# A Helical Minibinder Against Ribosomal RNA Small Subunit Methyltransferase G

## The surface and the starting design

The surface covered by the binder was a largely helical patch near the target's amino-terminal end. One stretch offered acidic side chains beside small greasy ones; a second offered prolines, an arginine and a run of apolar residues ending in a tryptophan. The target was ribosomal RNA small subunit methyltransferase G from *Gluconobacter oxydans*, an enzyme that methylates 16S ribosomal RNA. All structures and all effects on binding described here were computed by a prediction model; none was measured in a laboratory.

Target sequence: MTTVSRETHERLERFADLLVQWNAKINLVSPRDIAQLWPRHIEDSLQLAELIPEGKTITDLGSGGGFPGIILAIATGNPVTLIESDQRKCAFLREAGRICEARVTVIAKRIEAASPPPADIITARALAPLNRLLEWARPLLKEDGFCLFLKGQKAQAELTEASADWHMSHSIIPSRTDPGGAIIKVSDFKRVV

Starting binder sequence: MTDPERLQELWRRLYHDPNDPELIDQFIEVFERIAAADPDSEAARIYRGLYGVYKEAQDARRQ

Modelled complex:
Amino acid sequence: MTTVSRETHERLERFADLLVQWNAKINLVSPRDIAQLWPRHIEDSLQLAELIPEGKTITDLGSGGGFPGIILAIATGNPVTLIESDQRKCAFLREAGRICEARVTVIAKRIEAASPPPADIITARALAPLNRLLEWARPLLKEDGFCLFLKGQKAQAELTEASADWHMSHSIIPSRTDPGGAIIKVSDFKRVV
Amino acid sequence: MTDPERLQELWRRLYHDPNDPELIDQFIEVFERIAAADPDSEAARIYRGLYGVYKEAQDARRQ
């Protein structure tokens, strides 16, 4: 289990309590996700926080129930922009930011329609194939920034497929929380054509 | 401590020990008491999904 400060731990507990309360009304995650919330979903997001330098801005794509975006805001203290199109999920995300004393901004739009300032870091979990994530991330990422994408067992296959359309620097980091899963880190990417 | 408060406390303990059979059994017992008193109570609505997952795990363990 990842070690965090007592203050960070307490804020994560507030998040977990809020999530289960709201989930009864708006189905943010499945009951099985709730049962494994901390060792799977919170820990999954916390491993990304270890890769994020202090003071960097983050934009999280398709934030959903707050993974990884809210967890990153709590754990890093960095400013995080959350892009989510579902209004009910956005209401939850705003309340989670307030209750957890996290530096978050919620943009209630589809990713293609959102126009936040470019961020140092782009994150996403299980939202889309890597090709599509790179298309969305390119205009939202600073020139010297990087992406951190949480992927399942197909991470290498997705990298191979994306390399046909994108020049990029990349690495695959094995997940500590999901056997066979990985973090894909991407930087210096641009379309081949 | 009220049953809803006890249920929340048990859930918070399960954050770090989600497969602990004693905590799961206690959660189930308290939930069933809450639901028997009022199946439409706030606590019953909030924790019903989690109860289902834990009940399935308890049944599998006793198989």

The binder, a 63-residue minibinder, used two of its helices. On helix 1, W11 packed on target I34 and L37, R12 formed a salt bridge with target D17, Y15 packed on target E13, A16 and W38 and hydrogen-bonded to D17, and H16 met target M1, H9 and W38. In the loop that followed, P18 packed on target Q36 and P39. On helix 3, I46 and Y47 packed on target V20, with I46 also on Q21; L50 covered target I34 and A35, V53 lay against P31, R32 and A35, and E56 paired with target R32.

Each mutant below was compared with the parent sequence, the best design up to that point.

## N19Y and E56Y

The first mutant combined N19Y, in the loop after helix 1, with E56Y on helix 3. The N19Y and E56Y variant showed much reduced predicted binding to the target, and the parent sequence was kept. N19 had made only slight contact with target Q36, whereas E56 had held a salt bridge with target R32. The model settled on no reliable pose for the mutant. Tyrosine carries no negative charge to pair with R32, which may have contributed, but the two replacements were not separated.

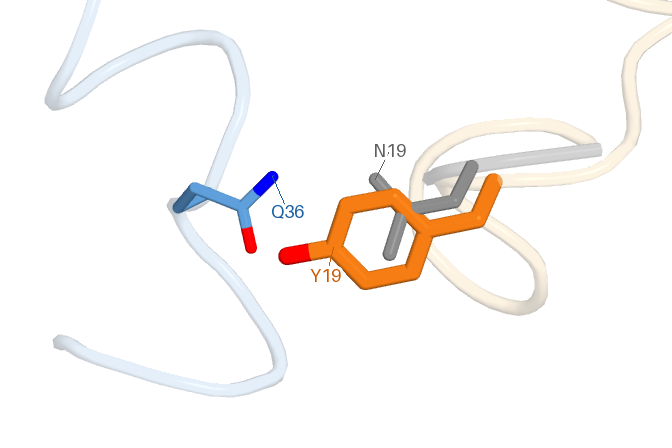
N19Y near target Q36, with the old side chain in gray, the new one in orange, the target in blue, and the variant laid onto the earlier pose. Each close-up shows one of several predicted models, with close polar atoms joined by dashes; some don't hold up in repeat predictions, and the text doesn't count them.

## W11N

The next replacement, W11N, was made alone on helix 1. Predicted binding of the binder after W11N was far worse than that of the parent sequence, which therefore stayed in place. W11 had packed on target I34 and L37; with N11, the prediction gave no dependable placement. The likely reason is that asparagine, small and polar, could not replace a large aromatic side chain against two greasy residues.

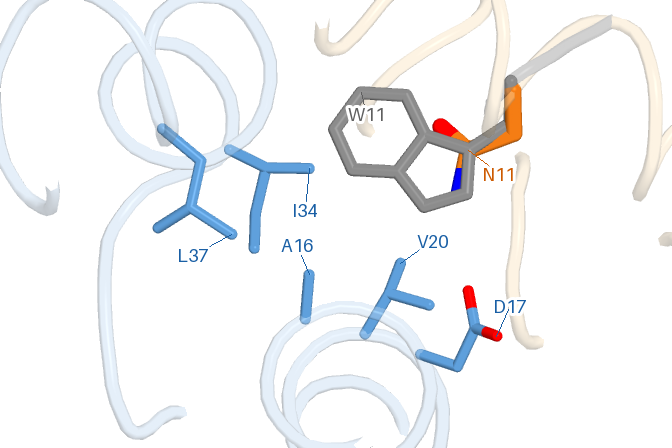
W11N beside target A16, D17, V20, I34 and L37, with the variant laid onto the earlier pose.

## W11Y and E56Y

This mutant paired W11Y on helix 1 with E56Y on helix 3. Put simply, W11Y and E56Y together were predicted to make this binder stick to the target far less tightly, and neither was carried forward. Before the change, W11 covered target I34 and L37 while E56 paired with target R32. Afterwards, neither new side chain could be placed with confidence. Tyrosine is aromatic but smaller than tryptophan, and it lacks glutamate's charge, so either site could have been responsible.

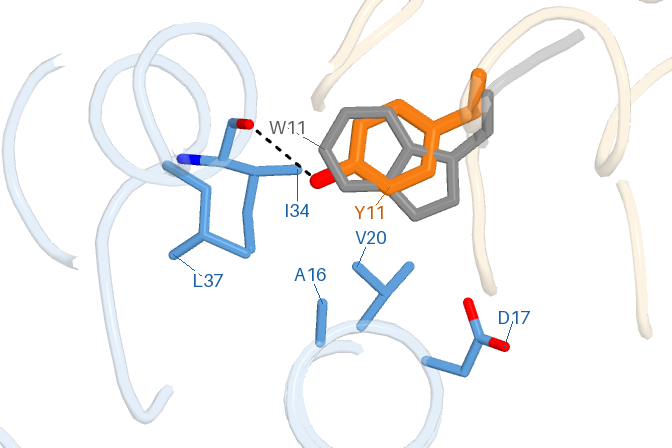
W11Y beside target A16, D17, V20, I34 and L37.

## R12L

R12L changed a single charged residue on helix 1 to a greasy one. The R12L mutant should bind the target much less avidly than the parent sequence, according to the prediction, so R12 was retained. The arginine had formed a salt bridge with target D17, and the model found no trustworthy pose once it was gone. Leucine has no charge to offer an aspartate, which probably explains much of the loss.

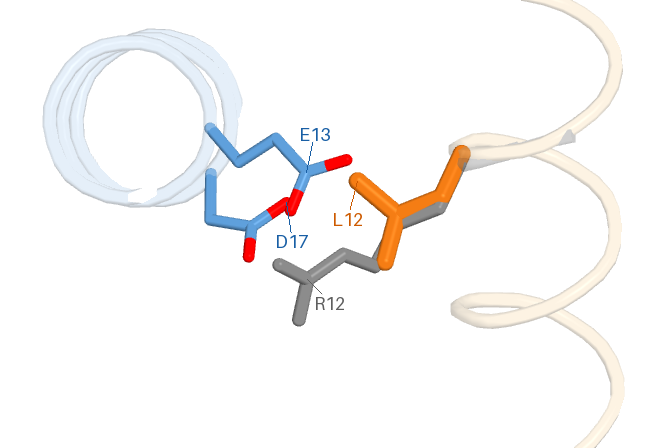
R12L near target E13 and D17, with the variant laid onto the earlier pose.

## W11Y and E56R

Here W11Y was combined with E56R, which reversed the charge on helix 3. What W11Y and E56R did to predicted binding was weaken it greatly, and the parent sequence went on unchanged. The old contacts were W11 on target I34 and L37, and E56 with target R32; the new residues had no confident placement. An arginine facing R32 would be expected to repel it, although the smaller aromatic at position 11 may have mattered as well.

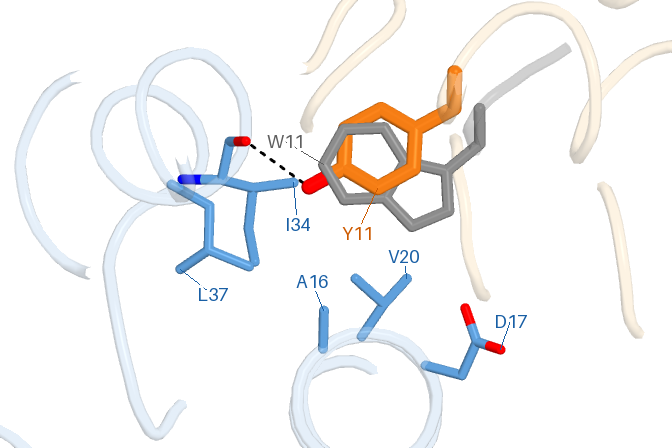
W11Y beside target A16, D17, V20, I34 and L37.

## Y15Q and L50Q

Two glutamines were introduced together: Y15Q on helix 1 and L50Q on helix 3. The Y15Q and L50Q variant showed reduced predicted binding to the target, so both were dropped. This time the binder took up a different pose. The Q15 side chain hydrogen-bonded to the backbone of target N27, and that of Q50 to the backbone of target V20 and A24, while also packing on N23 and A24. The parent's contacts had been Y15 with target E13, A16, D17 and W38, and L50 with I34 and A35. Swapping apolar packing for polar contacts probably cost more than it returned, though the shares of the two sites remain unknown.

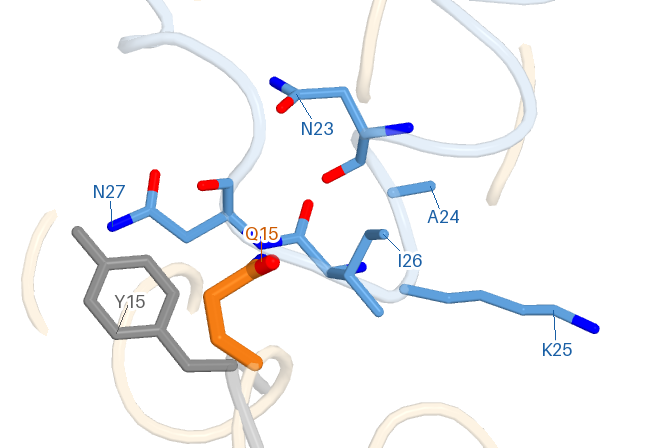
Y15Q near target N23, A24, K25, I26 and N27, with the old binder laid onto the new pose.

## L50T

L50T tested the helix 3 leucine by itself. Predicted binding of the binder after L50T was worse than that of the parent sequence, and L50 was kept. The leucine had packed on target I34 and A35; T50 reached only A35. Elsewhere, W11 gained packing on target A16 and V20, and Y54 on A35, but Y15 lost its contacts with E13 and D17. Threonine is smaller and more polar than leucine, which plausibly left this greasy patch less well covered.

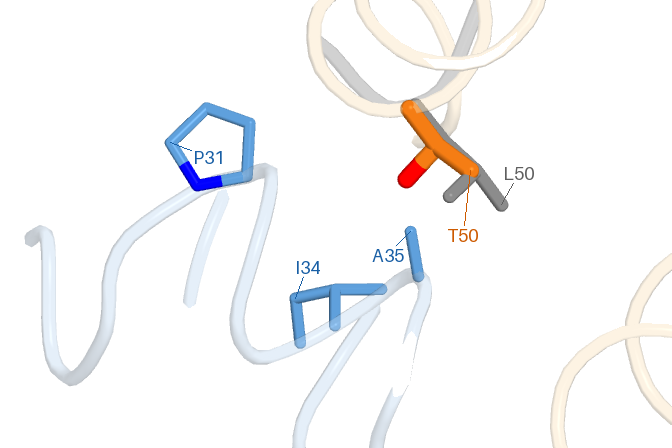
L50T near target P31, I34 and A35.

## Q58R and A60R

Q58R and A60R placed two arginines near the end of helix 3. Put simply, Q58R and A60R together were predicted to make this binder stick to the target more tightly, and both entered the parent sequence. Neither position had a steady contact with the target before, and neither gained one. The contacts therefore don't explain the improvement, nor do they show whether one arginine or both produced it.

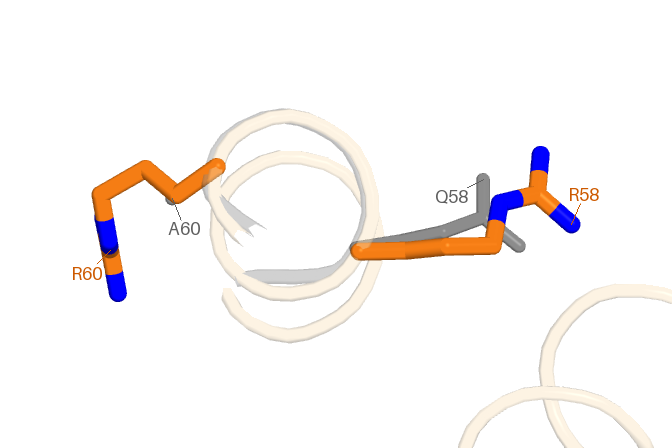
Q58R and A60R on the binder, with no target residue close enough to be drawn.

## R12L and G49H

On the updated parent, R12L returned, now with G49H on helix 3. The R12L and G49H mutant should bind the target much less avidly than the parent sequence, by the model's estimate, and was set aside. R12 had paired with target D17, while G49 had only grazed target P31. No pose could be trusted for the mutant. Loss of the arginine's charge fits the result, as it did for R12L alone; any effect of the histidine can't be read separately.

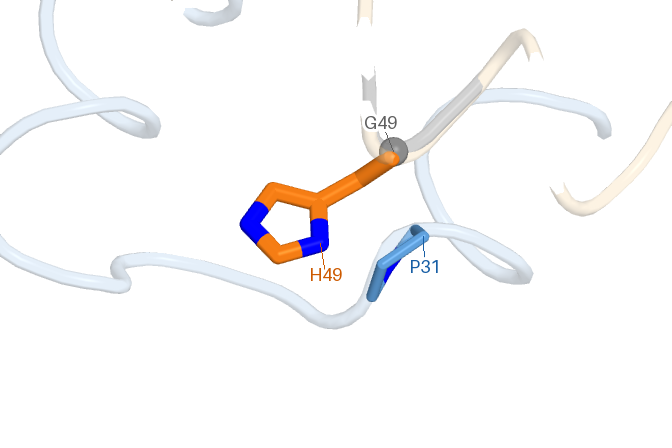
G49H near target P31, with the variant laid onto the earlier pose.

## I28V

I28V trimmed a residue on helix 2, which lay away from the target. What I28V did to predicted binding was leave it about as it was, and the parent sequence was retained. Position 28 had no steady contact with the target before or after, although Y54 gained some packing on target A35. Exchanging one greasy side chain for a slightly smaller one away from the interface would be expected to matter little.

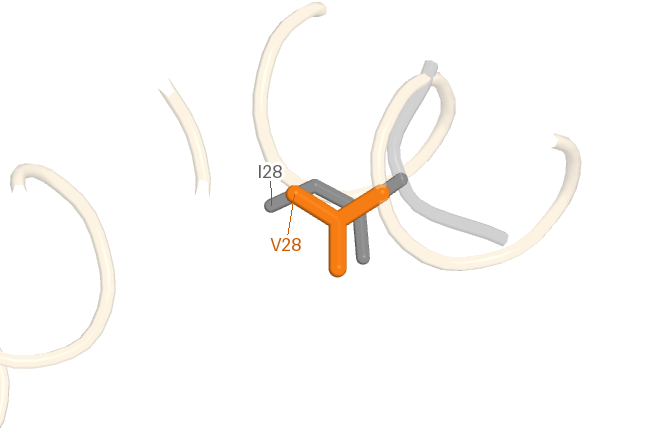
I28V on the binder, with no target residue close enough to be drawn.

## L50Q and Y54F

This mutant joined L50Q to Y54F, both on helix 3. The L50Q and Y54F variant showed much reduced predicted binding to the target, and the parent sequence stood. L50 had packed on target I34 and A35, and Y54 had lightly touched A35; the mutant's pose was too uncertain to interpret. Polar glutamine suits an apolar patch poorly, which may account for part of the loss, but Y54F was not tested alone.

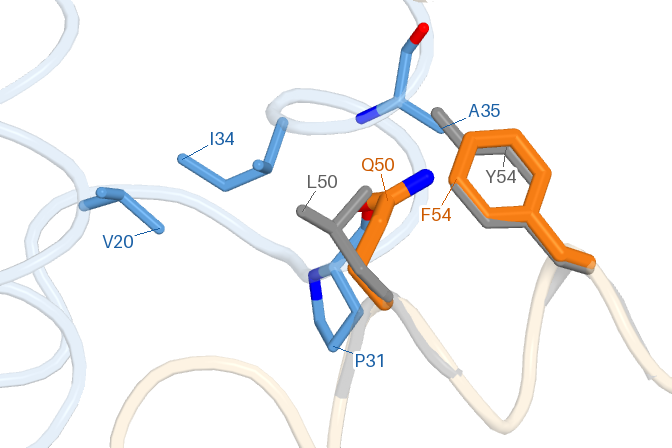
L50Q and Y54F near target V20, P31, I34 and A35, with the variant laid onto the earlier pose.

## R12Q and L50A

R12Q on helix 1 was combined with L50A on helix 3. Predicted binding of the binder after R12Q and L50A was far worse than that of the parent sequence, so neither was kept. The parent had R12 paired with target D17 and L50 packed on I34 and A35, and no confident arrangement replaced these. Glutamine lacks arginine's charge and alanine lacks leucine's bulk; either deficit could have contributed.

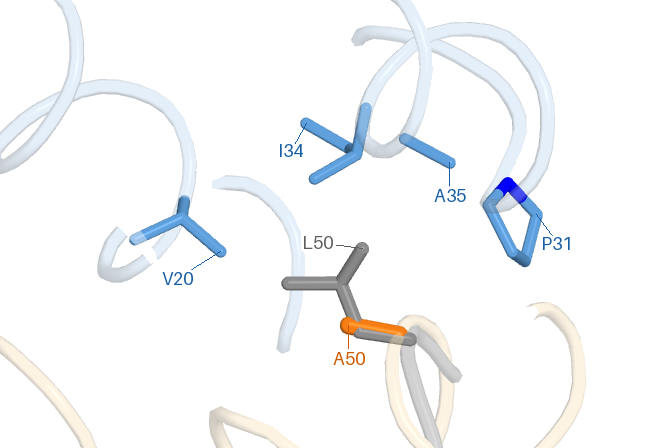
L50A near target V20, P31, I34 and A35, with the variant laid onto the earlier pose.

## Y15R

Y15R replaced an aromatic residue on helix 1 with a charged one. Put simply, Y15R was predicted to make this binder stick to the target far more tightly, and R15 became part of the parent sequence. Y15 had packed on target E13, A16 and W38 and hydrogen-bonded to D17. R15 kept the packing on A16 and W38, formed salt bridges with E13 and D17, and its side chain hydrogen-bonded to the backbone of E13. A backbone-to-backbone hydrogen bond with W38 also appeared, and neighboring H16 gained a hydrogen bond to E13. The likeliest reason is that a positive charge suited two acidic residues.

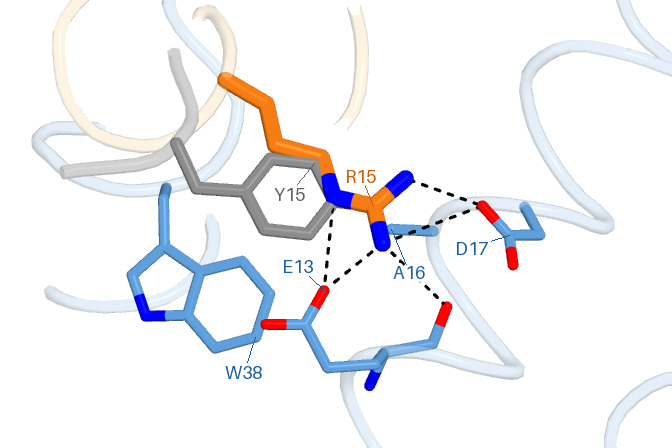
Y15R among target E13, A16, D17 and W38.

## R12Y and R15Q

Both helix 1 arginines were then changed together, as R12Y and R15Q. The R12Y and R15Q mutant should bind the target much less avidly than the parent sequence, the model predicted, and the arginines stayed. R12 had paired with target D17, and R15 with both E13 and D17; the mutant had no pose worth reading. Removing two positive charges opposite acidic residues is a plausible cause, with the two contributions left unseparated.

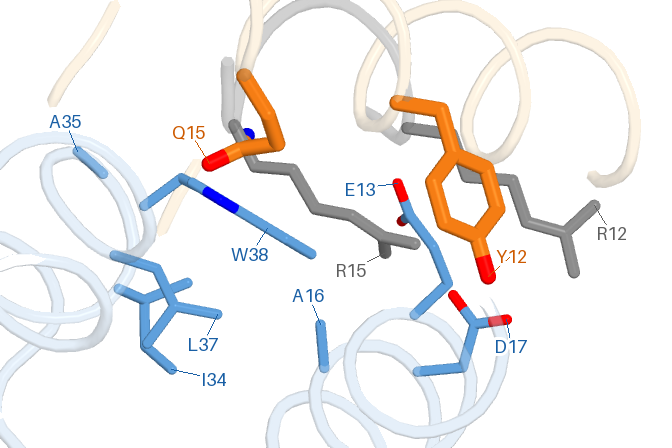
R12Y and R15Q near target E13, A16, D17, I34, A35, L37 and W38, with the variant laid onto the earlier pose.

## R45K and L50F

R45K and L50F altered helix 3 without removing a charge or a greasy side chain. What R45K and L50F did to predicted binding was weaken it greatly, so the parent sequence was kept. K45 merely touched target A24, just as R45 had. F50 packed on target V20 and I34, where L50 had packed on I34 and A35. I46 exchanged Q21 for A24, and R15 gained packing on L37. Phenylalanine's larger, rigid ring may have fitted less well, but the modest contact changes do not account for so large a drop.

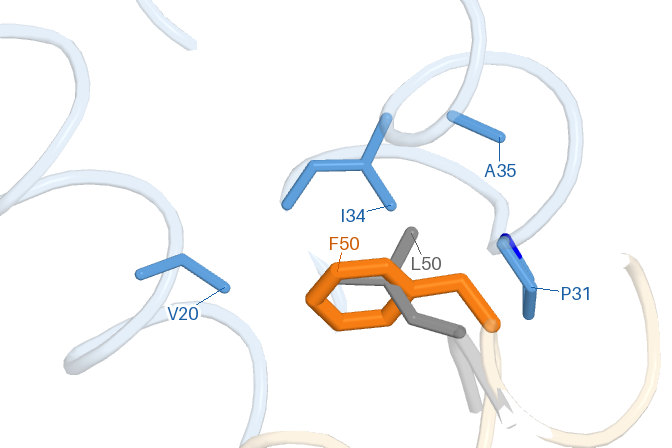
L50F near target V20, P31, I34 and A35.

## R12P

R12P placed a proline within helix 1. The R12P variant showed much reduced predicted binding to the target, and R12 remained. The salt bridge with target D17 had no replacement, and the model offered no secure pose. Proline has no charge and also tends to disrupt helices, so both effects may have contributed.

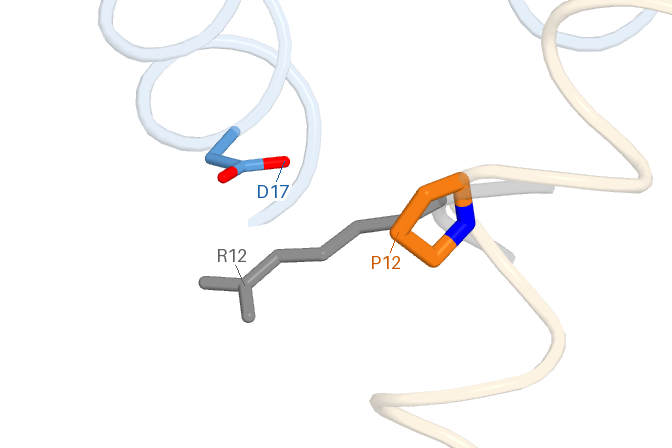
R12P near target D17.

## R15T and H16F

The neighbors R15T and H16F were changed together on helix 1. Predicted binding of the binder after R15T and H16F was far worse than that of the parent sequence, which was retained. T15 only skimmed target W38 and P39, in place of R15's salt bridges with E13 and D17. F16 packed on M1, H9 and W38, but H16's hydrogen bond to E13 was gone. The added aromatic packing apparently did not make up for the lost charge and polar contact.

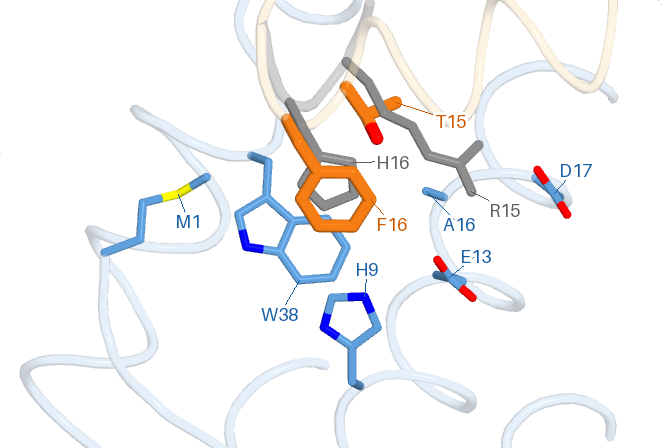
R15T and H16F near target M1, H9, E13, A16, D17 and W38.

## The final design

The best design overall was the starting binder carrying Y15R, Q58R and A60R, predicted to bind far better than the start, with a confident modelled interface.

Final binder sequence: MTDPERLQELWRRLRHDPNDPELIDQFIEVFERIAAADPDSEAARIYRGLYGVYKEARDRRRQ

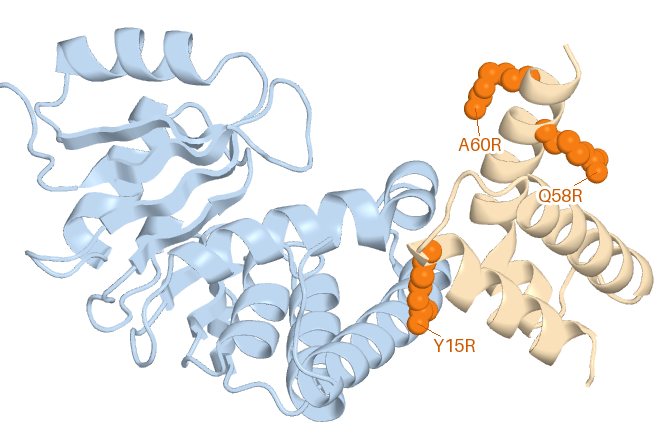
The whole final complex, with the target in pale blue, the binder in pale orange, and the side chains that differ from the start as orange spheres.

## What this target wants from a binder

The predictions favored positive charge on helix 1 facing target E13 and D17. R12 had the firmest support: leucine and proline each failed alone, and no uncharged replacement there did well in combination. At position 15, arginine improved on tyrosine, while glutamine and threonine appeared only in weaker mutants that carried a second change.

They also favored a large aromatic at position 11 against target I34 and L37. Asparagine failed alone; tyrosine failed only alongside changes at E56, so its own effect is uncertain. At position 50, leucine was preferred over target I34 and A35. Threonine was worse by itself, and glutamine, alanine and phenylalanine all fell short in combinations. E56 is best kept as an acid opposite target R32, though it was never tested alone.

Away from direct contact, I28 tolerated valine, and the arginines at 58 and 60 helped as a pair for reasons the contacts do not reveal. R60 even sat near target R32, a like charge, so that gain is not a reason to add positive charge there freely. What the predictions advise against is removing charge opposite the acidic residues, or placing small or polar side chains over the greasy patch.